# Design review: a minibinder for RNA polymerase subunit epsilon

The starting design is a 74-residue minibinder that lays its second and third helices against a helical face of DNA-directed RNA polymerase subunit epsilon from Lactococcus lactis subsp. lactis.

Target sequence: MIFKVFYQKDNTRSPRRETTEALYLDLDVATKEEGVILARELLAKNTAYHVEFIDSLSDESVEYEKETGVFEITSF

Starting design: SKKEKAIGMGENLLNEIEFYSDTTSYEPVFRLINEFAPFAVLASETGSKELEKKVKEVRKKLAKLFDAVVKRNQ

Predicted complex (target, then binder):
Amino acid sequence: MIFKVFYQKDNTRSPRRETTEALYLDLDVATKEEGVILARELLAKNTAYHVEFIDSLSDESVEYEKETGVFEITSF
Amino acid sequence: SKKEKAIGMGENLLNEIEFYSDTTSYEPVFRLINEFAPFAVLASETGSKELEKKVKEVRKKLAKLFDAVVKRNQ
């Protein structure tokens, strides 16, 4: 199941749309709910990022992300 | 010690998950998800296999609670 994680790199500024970045995780989970929890765990263990929002992507959404930008799975 | 702190965090999370087992509110679920991440980080820093097993247990139970709350609100 593919998750898009929206985050800020810099915690010294208020979150803004223009400084919001995204990364993609491929997680072996049975539900979106389990994946949200695991994604937050992985970001907390491996990064100093400030997670704003996590969304699960359908196959159609994944194809859209590939067409409109850089889609690359992050591995920790 | 980090290990004693992590044990206490894990026990508190399990107690709260049980306390909220019948909730229909997302608020306690999201609060517990936020508390879970520091617990998982600290457990990892200890290097304890026992604590890593506890992390997996708590994550699974919290995911079940979250899923149950989603279903109760449909």

Binder residues I33, F36, R59 and L62 surround target I37, and R59 forms a salt bridge with target E41. At one end, binder V41 rests against target A44 and K45. At the other, binder F66, D67 and V70 face target E33. All structures are predictions, and every shift in binding is a computer model's assessment of them, not a measurement.

Each trial alters the incumbent, the best design so far, and its changes carry forward only if it outranks that design.

## Trial 1: D67Q

With D67Q, predicted binding is greatly improved, and the variant becomes the incumbent. The aspartate on helix 3 holds a negative charge beside target E33. Neutral glutamine lies against both E33 and target T31, hydrogen-bonding to the latter, while binder S44 gains contact with target K45. Relief of repulsion and the new hydrogen bond probably both contribute.

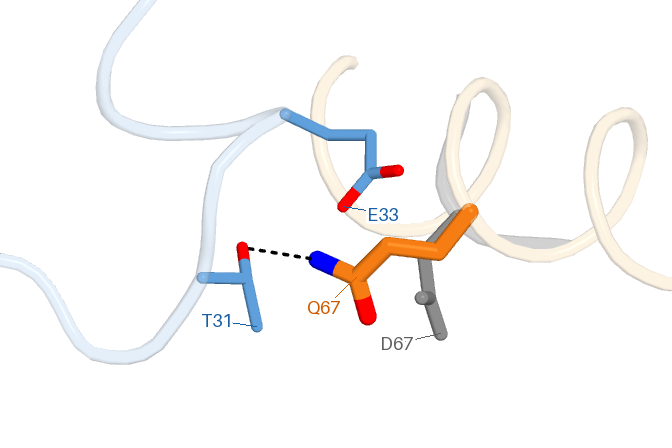
D67Q beside target T31 and E33, with the old side chain gray, the new one orange and target residues blue. Here and below, any dashes link polar atoms that lie close in one sampled model; a bond that most other predictions lack is treated as absent in the text.

## Trial 2: V55M and F66K

V55M and F66K together send computed binding sharply down. In the incumbent, V55 grazes target E41 and the F66 ring leans on target E33. The variant cannot be placed reliably on the target. Losing the ring or crowding in a longer methionine could be responsible, but the trial does not separate them.

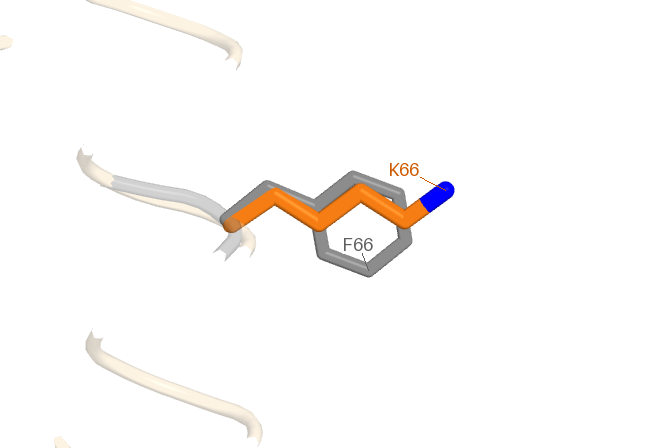
F66K, with the old binder overlaid on the new pose and no target residue near enough to draw.

## Trial 3: A40D and R59K

Pairing A40D with R59K makes the modelled interaction much weaker. Both original residues contact target E41, and R59 also reaches target I37 and L38. The model finds no convincing arrangement for the variant. Aspartate would put a negative charge next to E41 just as its salt-bridge partner is shortened, a plausible source of trouble.

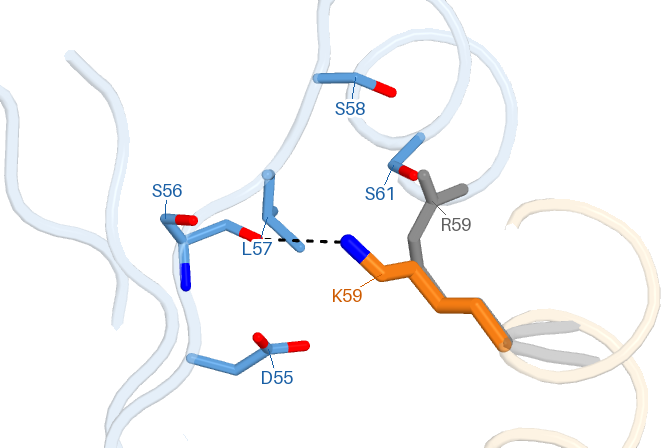
R59K, with the old binder overlaid on the new pose, near target D55, S56, L57, S58 and S61.

## Trial 4: D22N, N34E and A63L

After D22N, N34E and A63L, predicted binding is slightly improved, and all three are kept. On helix 2, glutamate turns a marginal contact with target R40 into a salt bridge. On helix 3, alanine reaches only target E34, whereas leucine also covers target E33 and I37. Binder loop position 22 makes no lasting contact.

Elsewhere, binder I33 and A37 pick up target R40, and F66 picks up target V36. In exchange, binder A40 eases away from target E41, and binder S44 and E52 lose their interactions with target K45. This trade may explain the small gain, which cannot be assigned to one change.

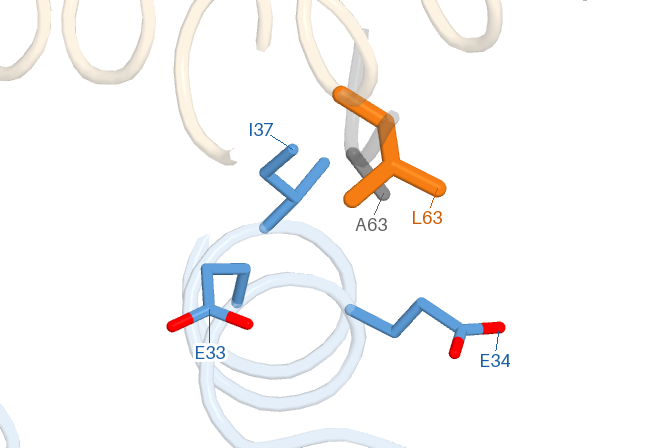
A63L with target E33, E34 and I37.

## Trial 5: A37Y, R59H and L63N

The variant carrying A37Y, R59H and L63N is far less likely to bind, by the model. Its position on the target is uncertain, and each change is suspect. Tyrosine may be too bulky where alanine meets target R40. Histidine, shorter and mostly uncharged, is unlikely to keep the salt bridge to target E41, and polar asparagine is a poor substitute for leucine against target I37.

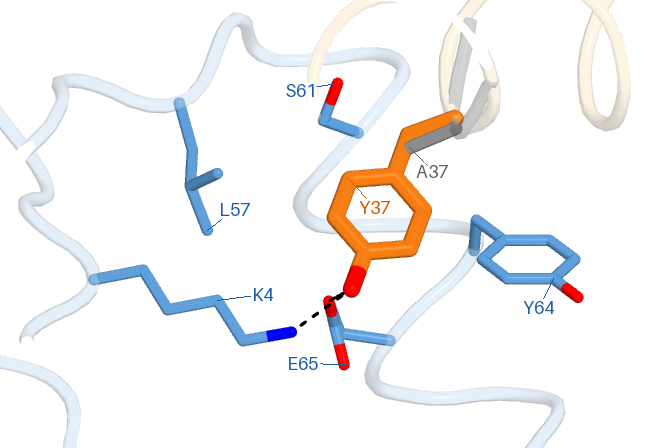
A37Y, with the old binder overlaid on the new pose, near target K4, L57, S61, Y64 and E65.

## Trial 6: A40S

A40S leaves predicted binding essentially unchanged, so the incumbent stays. Alanine only brushes target E41, while serine sits against it and donates a hydrogen bond. That bond may do little more than repay the cost of taking both polar groups away from water.

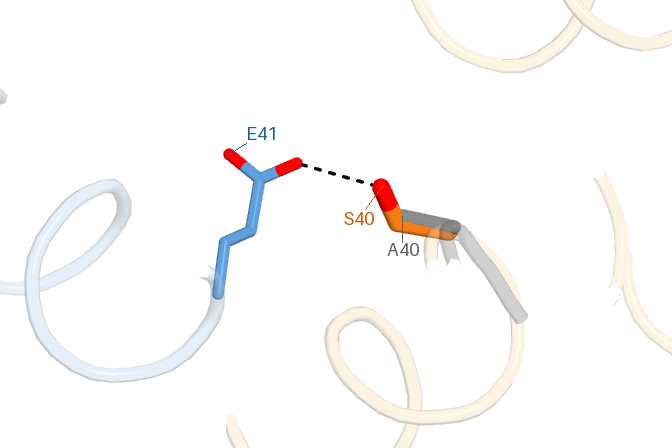
A40S beside target E41.

## Trial 7: K71E

With K71E, computed binding holds about level. This helix 3 position has no consistent target contact with either side chain, which probably explains why reversing its charge matters so little.

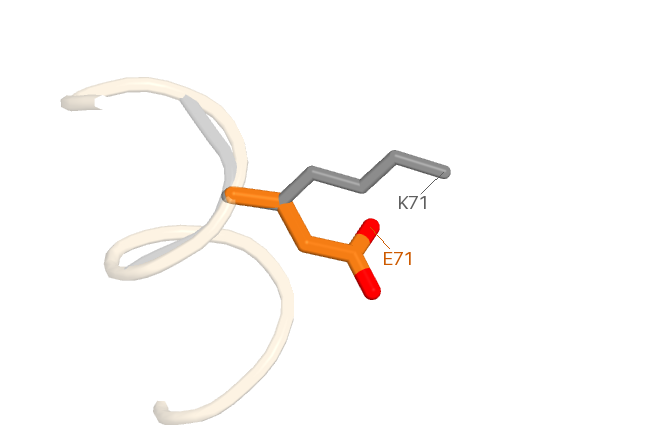
K71E, with no target residue near enough to draw.

## Trial 8: F36Y

F36Y leaves the modelled interaction about as strong as before. Either ring lies against target I37 and E41, and the tyrosine hydroxyl adds a hydrogen bond to E41. Binder A40 and R59 also settle against target E41 and I37, respectively. As in trial 6, an extra hydrogen bond to this glutamate brings no clear benefit.

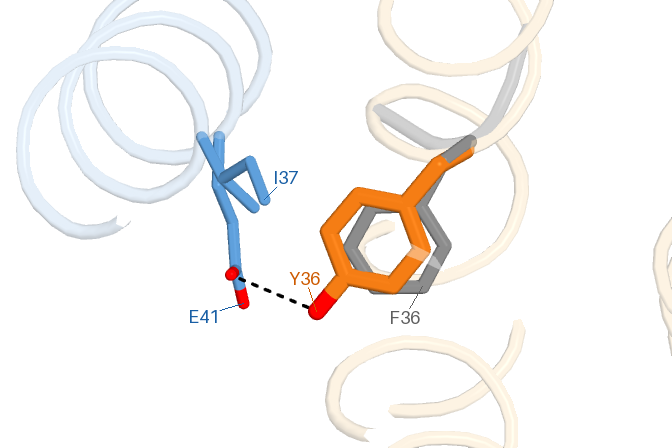
F36Y with target I37 and E41.

## Trial 9: S48D and R59K

When S48D accompanies R59K, predicted binding is reduced. Binder loop position 48 stays clear of the target, while lysine keeps the salt bridge to target E41 and lies against both it and target I37. The contacts do not explain the loss. Arginine's broader charged group may suit E41 better, but an indirect effect of S48D remains possible.

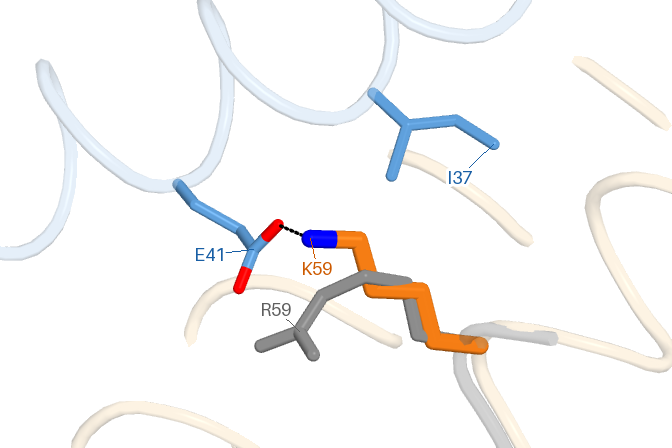
R59K with target I37 and E41.

## Trial 10: L32I and A40S

Combining L32I with A40S nudges computed binding up, giving a new incumbent. Serine again hydrogen-bonds to target E41, and binder position 32 has no stable target contact before or after. Since A40S alone is neutral, the slight gain may come from isoleucine adjusting helix 2, either by itself or together with the serine.

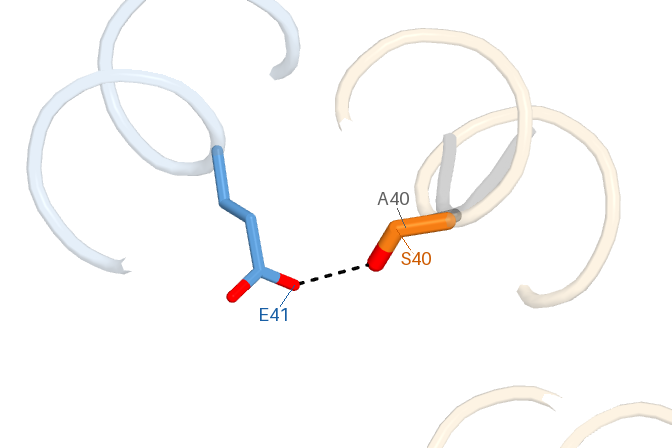
A40S and target E41.

## Trial 11: S25D

S25D is about as likely to bind as the incumbent, by the model. The loop residue stays off the interface. Binder L62 gains contact with target I37 and Q67 regains its hydrogen bond to target T31, without a clear payoff.

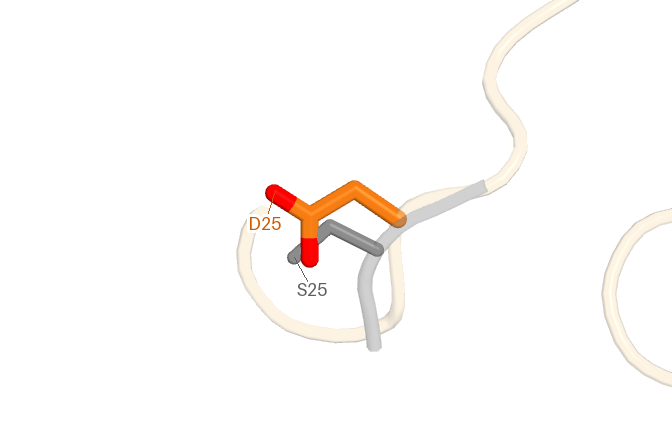
S25D, with no target residue within drawing range.

## Trial 12: L62I and F66K

With L62I and F66K, the modelled interaction gets much weaker. In the incumbent, L62 just skims target I37, while F66 spans target E33, V36 and I37. No dependable placement emerges for the variant. Both trials containing F66K fare badly, suggesting that lysine cannot replace the ring's broad nonpolar surface, although neither tests it alone.

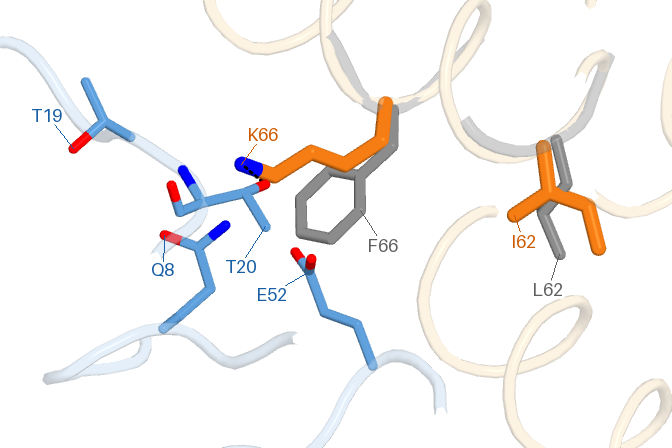
F66K and L62I, with the old binder overlaid on the new pose, near target Q8, T19, T20 and E52.

## Trial 13: E34D and S40A

Predicted binding is roughly unchanged by E34D and S40A. The shorter aspartate keeps the salt bridge to target R40 but loses the close packing, and alanine gives up the hydrogen bond to target E41. Both lost contacts appear dispensable here.

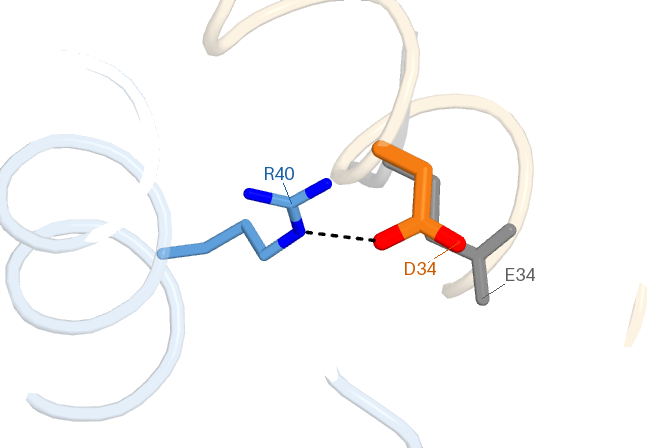
Binder E34D beside target R40.

## Trial 14: E4L and S40A

E4L with S40A drives computed binding far down. Binder position 4, on helix 1, makes no regular target contact. Alanine still touches target E41 without the hydrogen bond, and binder F66 loses target I37. These shifts hardly explain so large a drop. Because S40A is tolerated in trial 13, suspicion falls on E4L, perhaps acting through the binder's fold.

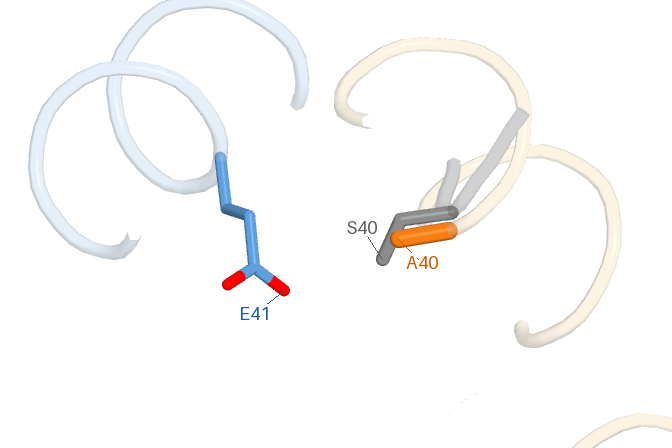
S40A beside target E41.

## Trial 15: E34D, S40A and L63V

With E34D, S40A and L63V, predicted binding is reduced. The first two are neutral together in trial 13, which points to L63V. Valine keeps target E34 and I37 but no longer reaches target E33. Binder F66 also loses I37, and added contacts from binder R59 and L62 do not compensate. Leucine's longer reach and greater preference for helices are likely reasons.

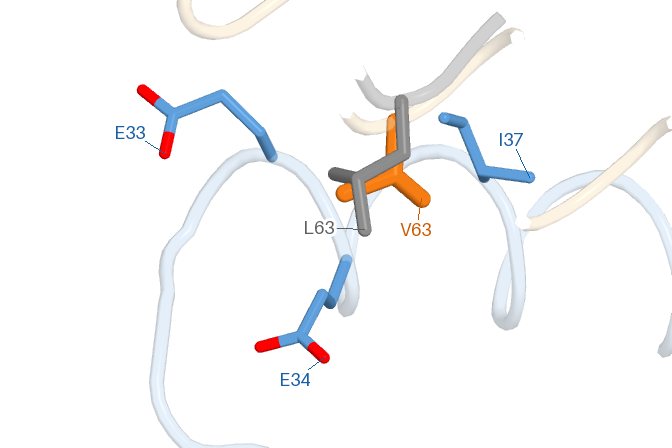
L63V with target E33, E34 and I37.

## Trial 16: V70K

V70K makes no appreciable difference to the modelled interaction. Lysine keeps valine's contact with target E33 and adds a salt bridge, while binder F66 slips off target I37. The effects may cancel, or a salt bridge at the interface edge may simply be worth little.

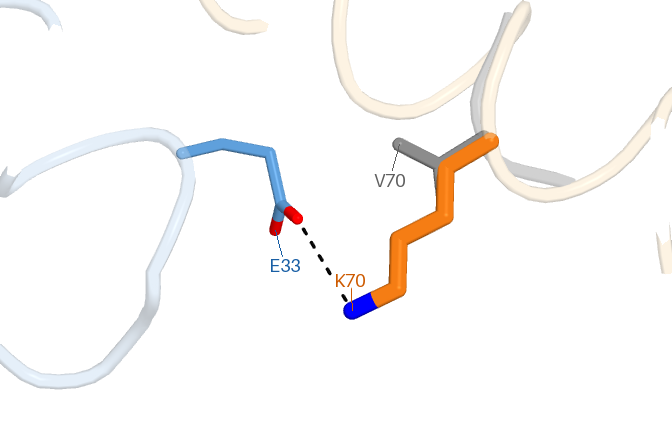
V70K beside target E33.

## The final design

The best design overall comes from trial 10 and carries D22N, L32I, N34E, A40S, A63L and D67Q. Its predicted binding is greatly improved over the start, and the model is confident in its interface.

Final sequence: SKKEKAIGMGENLLNEIEFYSNTTSYEPVFRIIEEFAPFSVLASETGSKELEKKVKEVRKKLLKLFQAVVKRNQ

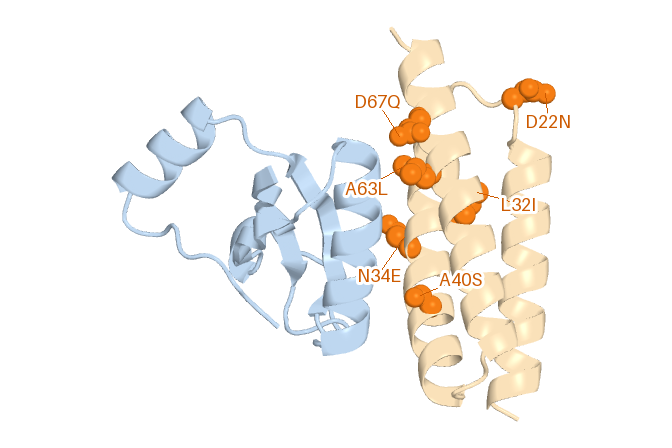
The whole final complex, with the target pale blue, the binder pale orange and side chains that differ from the start as orange spheres.

## What this target wants

The predictions favor nonpolar cover around target I37, supplied by binder I33, F36, L63 and F66, with V41 against target A44 and K45. Binder position 36 accepts phenylalanine or tyrosine, 63 prefers leucine to valine, and 66 is best left aromatic. Near target E33, neutral glutamine in place of aspartate at binder position 67 gives the clearest predicted gain.

Around this patch, the favored designs pair binder R59 with target E41, and either acidic residue at binder position 34 with target R40. They keep binder positions 37 and 40 small, with alanine at the first and alanine or serine at the second. Further polar bonds to target E41 or E33 add little alone.

The predictions argue against an acid at binder position 67 and, on evidence from combined changes only, against aspartate at 40, bulk at 37, lysine at 66 and replacing R59. Positions away from the interface also deserve care, as the variant containing E4L suggests.